# Changes to a Minibinder Against ClpS

The target was the bacterial ATP-dependent Clp protease adaptor ClpS.

Target sequence: MLEPLYHLVLLDDDQHTYAYVIEMLGKIFGYGREKSFALARIVDTAGRVVVETADHERVTLDQGKIHGYGPDPRIPTSKGSMSAVVEAADGS

Starting binder sequence: DEFLESLDEERNGRPMTVEEAVEFILAVVKLFVDDPEEISPEQKEQIRELLRKILSSPKGKKVMEALRKLPNGEKIIEILRKIVTGELQ

The predicted pose of the binder on its target:
């Protein structure tokens, strides 16, 4: 039985630094330094990055973790968390 | 605030410097060689897209020159090419 998969997609914004993204990905997903750095660079350059591909329950749970992670203390105007969206994986 | 302006400008899509691009390439090469299972197929393709953008950019020649100056630079470039073409999964 094929289970549908979803992408959790992190969206770029001006209110969070590279350091914030690297730290967050490490804390939420347990990613190593190289992976966290690469994903952070991708979102900064491309505006979006797939941070996880999993079943709907998992990506929704982790979306909530991203939305609850908090503002970037390095940016005084940062008021809250980054945003992530859930998208169906292109697995037809 | 000078520091705030610097961060804001960088987050507004300021192009990577040559040094930043080299750093990204080194991290990616290490990741593909040491821990390829950590990267999903979708994430690998996103990495390849950024690598192609870097290498096709006006700074691409300087990035390649910088890589050649590194210890094992020729090996790094060989691996980079395999990543970009999809030859290395």
């Amino acid at each position: 039985m094929l289970e549908p998969l979803y992408h959790l997609v992190l969206l770029d914004d001006d209110q969070h630094t590279y350091a914030y993204v690297i730290e967050m990905l490490g804390k939420i997903f347990g990613y190593g330094r190289e992976k966290s750095f690469a994903l952070a660079r991708i979102v900064d350059t491309a505006g979006r990055v797939v941070v996880e591909t999993a079943d709907h329950e998992r990506v929704t749970l982790d979306q909530g973790k991203i939305h609850g992670y908090g503002p970037d203390p390095r940016i005084p105007t940062s008021k809250g968390s980054m945003s992530a969206v859930v998208e169906a994986a292109d697995g037809s | 605030d000078e520091f705030l302006e610097s961060l804001d400008e960088e987050r507004n899509g300021r192009p990577m410097t040559v040094e930043e691009a080299v750093e990204f390439i080194l991290a990616v090469v290490k990741l593909f060689v040491d821990d390829p299972e950590e990267i999903s197929p979708e994430q690998k393709e996103q990495i390849r897209e950024l690598l192609r953008k870097i290498l096709s950019s006006p700074k691409g020649k300087k990035v390649m020159e910088a890589l050649r100056k590194l210890p094992n630079g020729e090996k790094i470039i060989e691996i980079l090419r395999k990543i970009v073409t999809g030859e290395l999964q």

The structures and binding effects described here, however plausible, were predicted rather than measured.

## 1. N12H, P36G and E37P

With N12H, P36G and E37P, predicted binding stayed about level. In a binder loop, H12 rested against target D14, which asparagine had only grazed, while loop positions 36 and 37 made no lasting contact before or after. Gains near the binder's N-terminus came with losses elsewhere, including the salt bridge from binder E20 to target R41. The starting design remained the current lead.

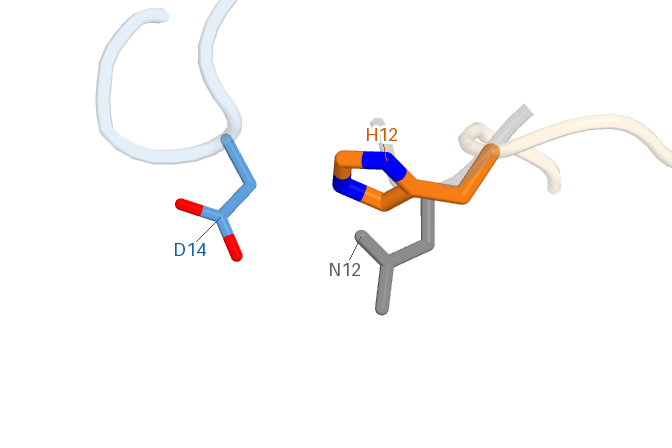
N12H beside target D14, with the old side chain gray, the new one orange and the target residue blue. Throughout, dashed lines are the polar contacts of just the one model drawn; some don't hold up in repeat predictions, and the text doesn't count them.

## 2. A27V

The computed result for A27V was essentially unaltered binding. In the binder's second helix, alanine had touched target E34, and the larger valine also reached target F37. This added nonpolar contact brought no clear benefit, and the change was not kept.

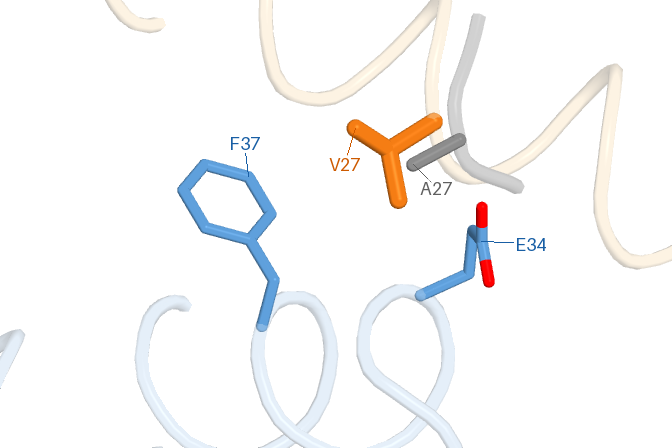
A27V with target E34 and F37.

## 3. E10P, A27V and I39L

Once the binder acquired E10P, A27V and I39L, the complex was predicted to be more stable. In the binder's loops, P10 met target I75 where glutamate had lacked a regular partner, and L39 settled against target K35, which isoleucine had scarcely reached. Binder V27 again touched target E34 and F37.

Since A27V alone had been neutral, the loop changes probably mattered, perhaps by burying more nonpolar surface, but neither was tested separately. This design became the current lead.

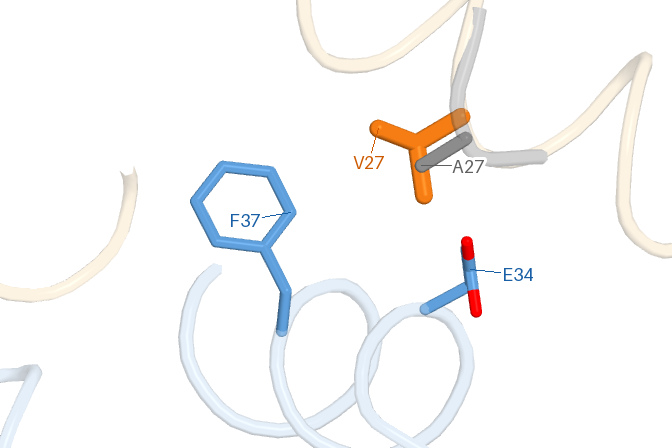
A27V in this design, alongside target E34 and F37.

## 4. R11K

Carrying R11K, the binder was predicted to engage ClpS about as readily as before. The loop arginine had formed salt bridges with target D12, D13 and D44. Lysine, also long and positive, preserved those with D12 and D13 and still lay against target Y18 and V21, which may explain the tolerance. The current lead was retained.

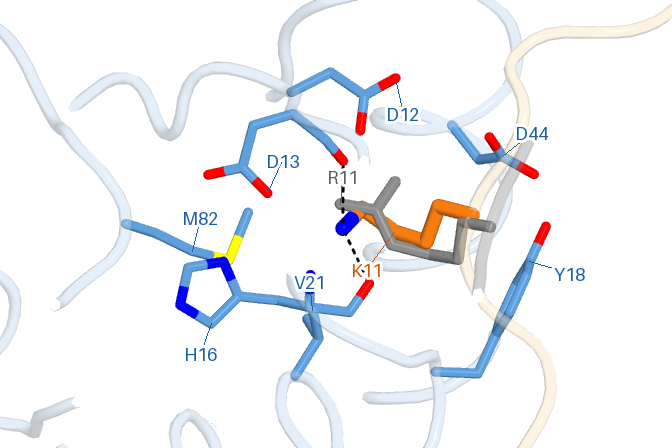
R11K among target D12, D13, Y18, V21 and D44.

## 5. L39K

With L39K in place, the modelled binder bound far worse. The loop leucine had leaned on target K35, whereas lysine found no lasting partner, and the neighbouring backbone hydrogen bond from binder E38 to K35 disappeared. Leucine can cover the hydrocarbon stem of a lysine, while another positive charge probably repelled it. The change was discarded.

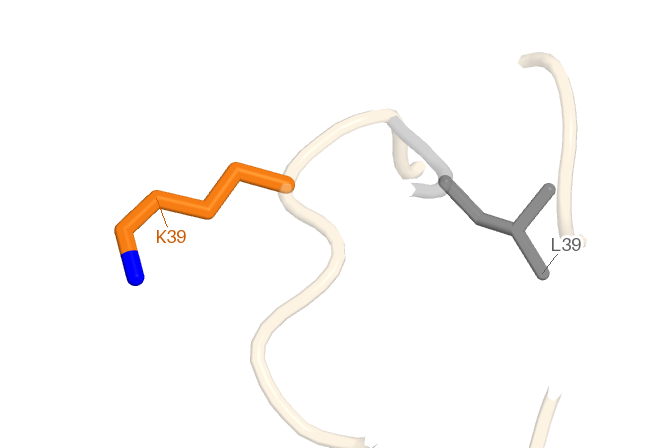
L39K, with the old binder overlaid on the new pose and no target residue near enough to draw.

## 6. E9N, F24P and L31N

Given E9N, F24P and L31N, predicted binding dropped sharply. The binder could not be placed reliably, so its new contacts were unknown. Previously, its loop residue E9 had only skimmed ClpS, while in its second helix F24 had covered target A38, R41 and I42, and L31 had met target E34 and K35. Proline may have disrupted the helix and asparagine weakened its nonpolar face, but their effects were inseparable. None of the changes was kept.

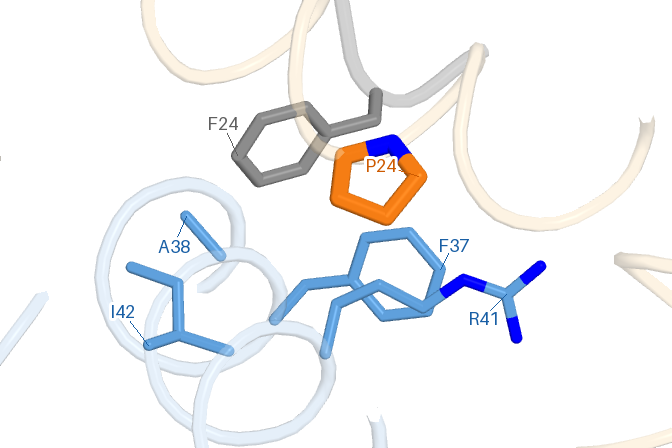
F24P with target F37, A38, R41 and I42.

## 7. D1V, R11Y and Q43R

Much weaker binding was computed for D1V, R11Y and Q43R. No dependable arrangement of the complex emerged. In the current lead, binder D1 had no regular partner, R11 paired with target aspartates, and Q43 in the third helix hydrogen-bonded to target K35 and the backbone of V50 and V51. A rigid tyrosine may have fitted poorly, or arginine may have been repelled by K35. The design was set aside.

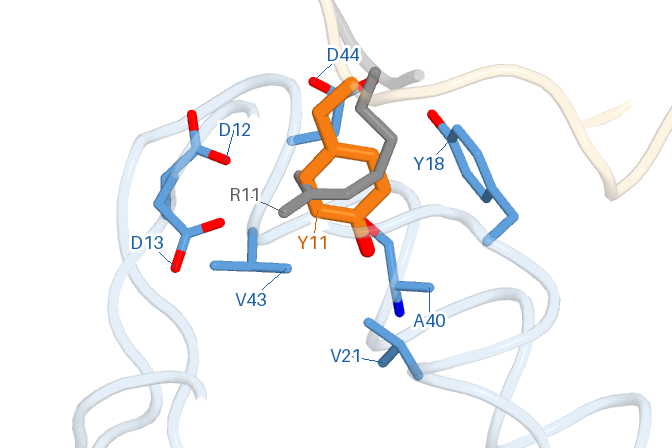
R11Y among target D12, D13, Y18, V43 and D44.

## 8. Q43L

On acquiring Q43L, the binder was expected to form a complex about as stable as before. Leucine gave up glutamine's hydrogen bonds but lay against target K35 and L39, and binder E20 regained its salt bridge with target R41. The lost bonds therefore seemed replaceable by other contacts. The current lead kept Q43.

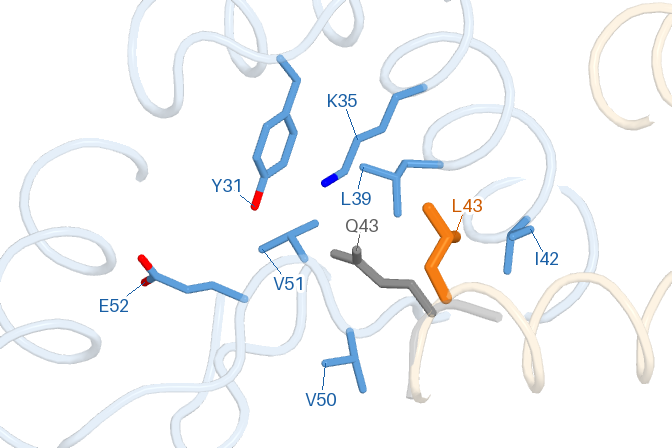
Q43L with target K35, L39, V50 and V51.

## 9. V27H, E38W and Q43I

Bearing V27H, E38W and Q43I, the binder was predicted to bind far less readily. Its position was too uncertain for new contacts to explain why. Binder V27 had touched target E34 and F37, and binder E38 and Q43 had both bonded to target K35. Bulkier rings might have crowded this target helix, and isoleucine suits helices less well than leucine does. Nothing was carried forward.

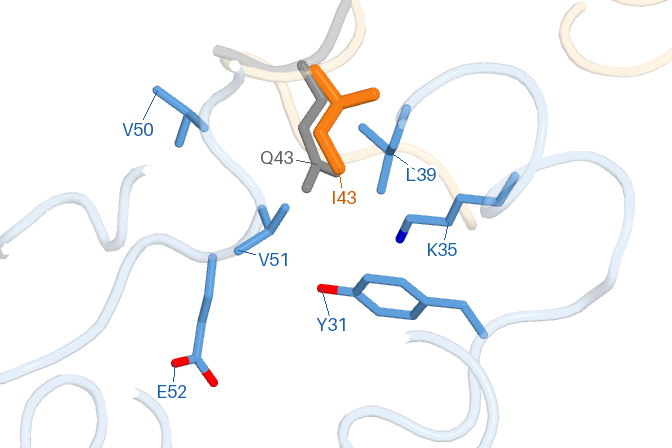
Q43I with target K35, L39, V50 and V51.

## 10. D8L, V27K and L39W

With D8L, V27K and L39W in place, modelled binding was much worse. Binder loop position 8 lost its salt bridge with target R74, and K27 touched target F37 but not E34, despite their opposite charges. Binder W39 spread beyond target K35 to A38 and L39, while binder F24 lost target I42, suggesting that the fit had shifted. No single change could be blamed, and the current lead stood.

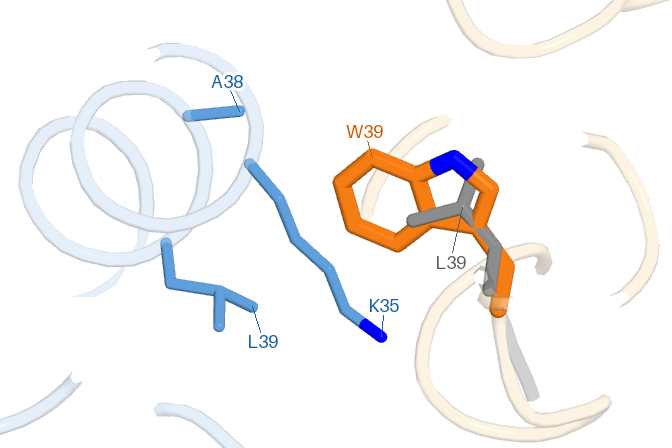
L39W against target K35, A38 and L39.

## 11. L7H, M16W and Q46W

Predicted binding fell steeply with L7H, M16W and Q46W. In the binder's first helix, position 7 traded target Y18 for F37, while loop position 16 kept target R41 and T45. In the third helix, W46 retained target I42 and reached A46 and R48, but lost glutamine's contacts with target V49 and V50, including a hydrogen bond to the V50 backbone. Release of that strand may have contributed. The design was dropped.

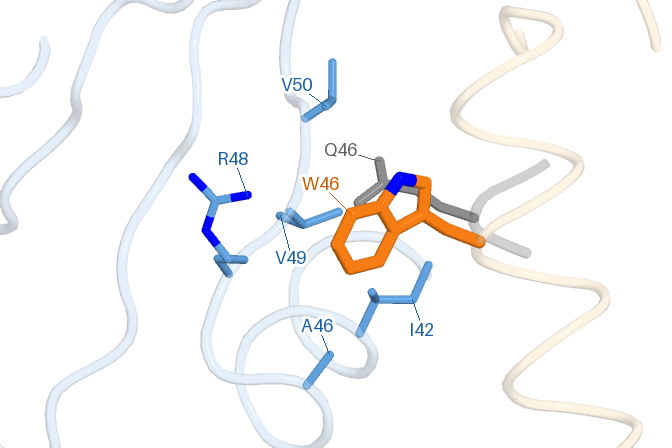
Q46W with target I42, A46, R48, V49 and V50.

## 12. Q46R

For Q46R alone, the computed binding was weaker. Arginine retained only target I42, losing V49 and V50, and binder F24 again parted from I42. Glutamine's compact amide apparently suited the backbone of the target strand better than a larger side chain did. The current lead kept Q46.

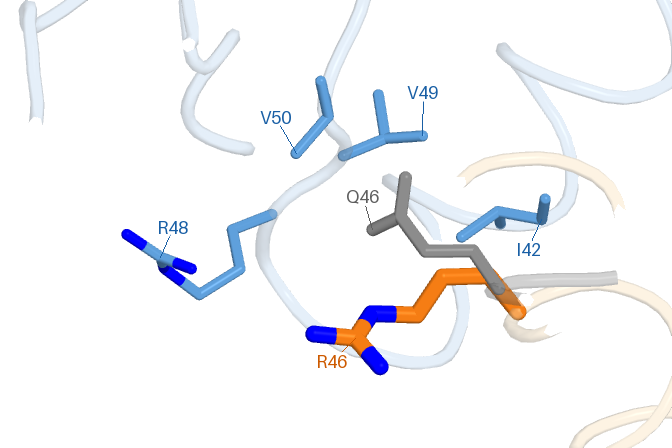
Q46R with target I42, R48, V49 and V50.

## 13. L7W

When the binder acquired L7W, the predicted complex was about as stable as before. Tryptophan kept leucine's contact with target Y18 and its backbone hydrogen bond with A19, and extended to target F37 and R41. Loss of the salt bridge between binder D8 and target R74 may have offset the broader coverage. The change was not adopted.

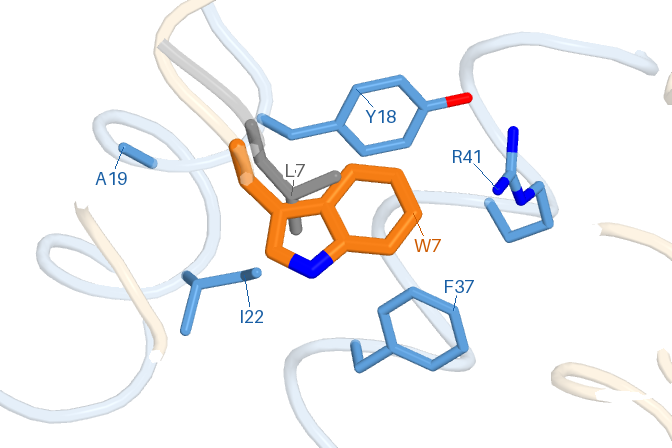
L7W among target Y18, A19, I22, F37 and R41.

## 14. E42H

Carrying E42H, the binder was expected to engage ClpS less readily. Both side chains, on the third helix, lay against target H7 and V50, so direct contacts did not explain the decline. Nearby, binder Q43 lost its bond to target V50 and binder Q46 left target V49, possibly reflecting a poorer fit along the strand. E42 was retained.

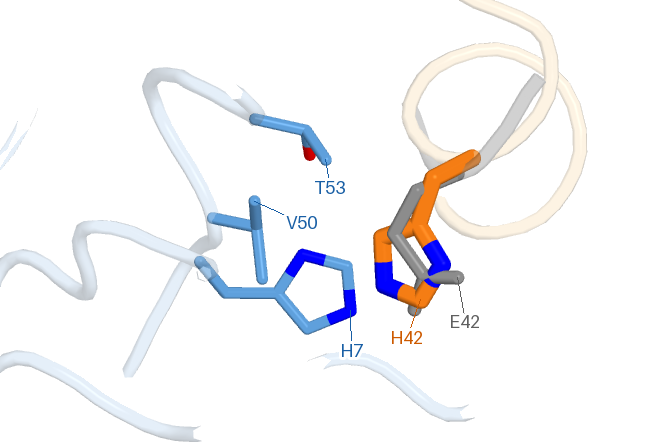
E42H with target H7, V50 and T53.

## 15. R11L

With R11L in place, the modelled binder bound better. Leucine surrendered arginine's salt bridges, stayed against target T17, Y18 and D44, and reached target M82. The binder loop also gained hydrogen bonds through its backbone, from L11 to target H16, E9 to target Y18 and N12 to target D44.

Burying a charge costs favourable interactions with water, so a moderately sized nonpolar residue may have suited this site better despite the nearby aspartates. This design became the current lead.

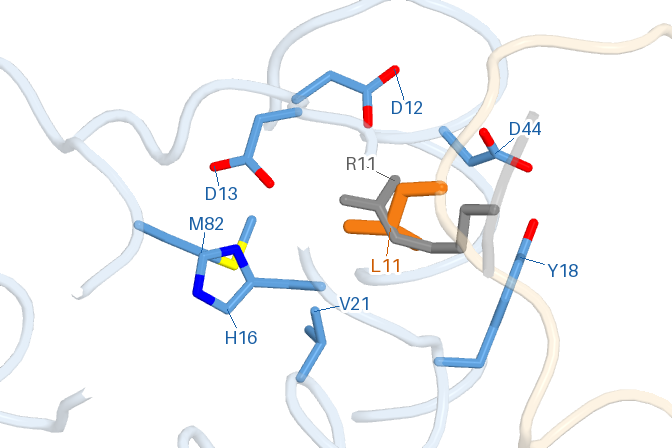
R11L among target D12, D13, H16, Y18, D44 and M82.

## 16. E38N

Given E38N, predicted binding held roughly steady. This binder loop residue bonded to target K35 through its backbone both before and after, which probably made the side chain's charge unimportant. The current lead was unchanged.

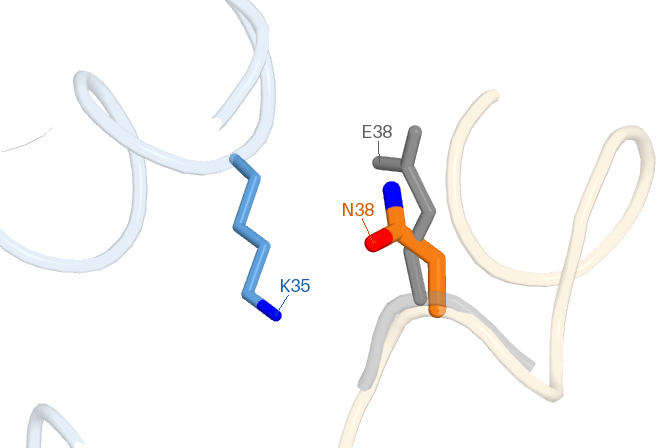
E38N beside target K35.

## 17. S6G, E38N and K62E

Computed binding was essentially unaltered by S6G, E38N and K62E. Binder position 6, in the first helix, still only brushed target Y18, N38 kept the backbone bond to target K35, and position 62, in the fourth helix, remained without a regular partner. Binder L11 lost target M82 at no evident cost, suggesting that this contact alone did not explain leucine's advantage. The changes were not kept.

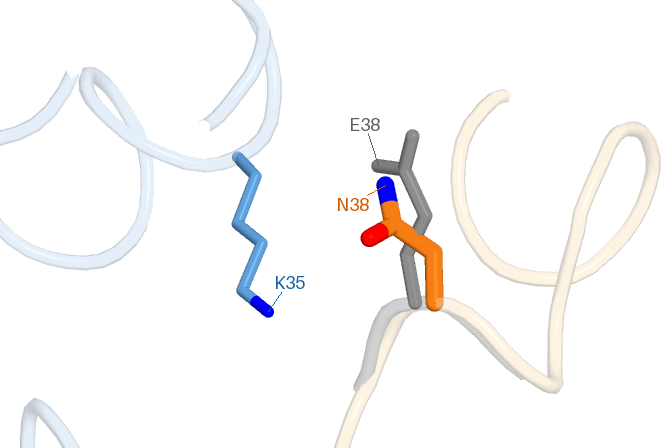
E38N in this design, next to target K35.

## The final design and what ClpS asks of a binder

The best design combined E10P, R11L, A27V and I39L. It was predicted to bind far better than the starting binder, and its interface was modelled with confidence.

Final binder sequence: DEFLESLDEPLNGRPMTVEEAVEFILVVVKLFVDDPEELSPEQKEQIRELLRKILSSPKGKKVMEALRKLPNGEKIIEILRKIVTGELQ

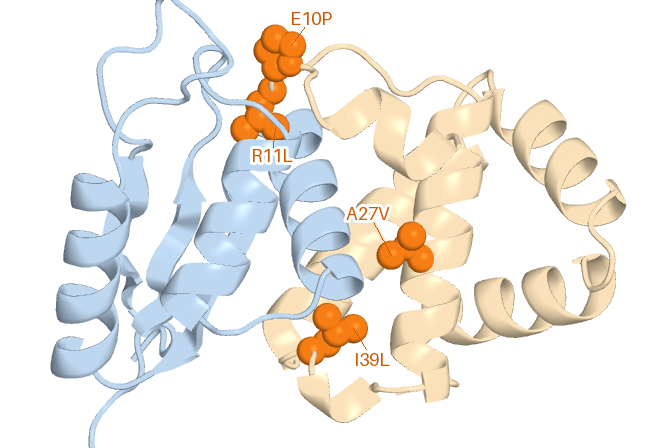
The whole final complex, with ClpS pale blue, the binder pale orange and side chains that differ from the start as orange spheres.

The predictions favoured a binder loop at positions 9 to 13 whose backbone bonded to target H16, Y18 and D44, with P10 against target I75 and leucine preferred to a positive residue at 11. Along the target helix from E34 to I42, they favoured nonpolar binder residues: aromatic F24 and aliphatic V27, L31 and L39, although F24 and L31 were never changed individually. At the target strand around V50, they preferred glutamine at binder position 46 and glutamate at 42, while 43 accepted either glutamine or leucine.

The predictions argued against lysine at binder position 39, arginine at 46 and histidine at 42. Less directly, the combined changes cautioned against proline in the second helix and against introducing several bulky residues at once. A matching shape and well-placed backbone hydrogen bonds appeared to matter more than additional salt bridges or larger side chains.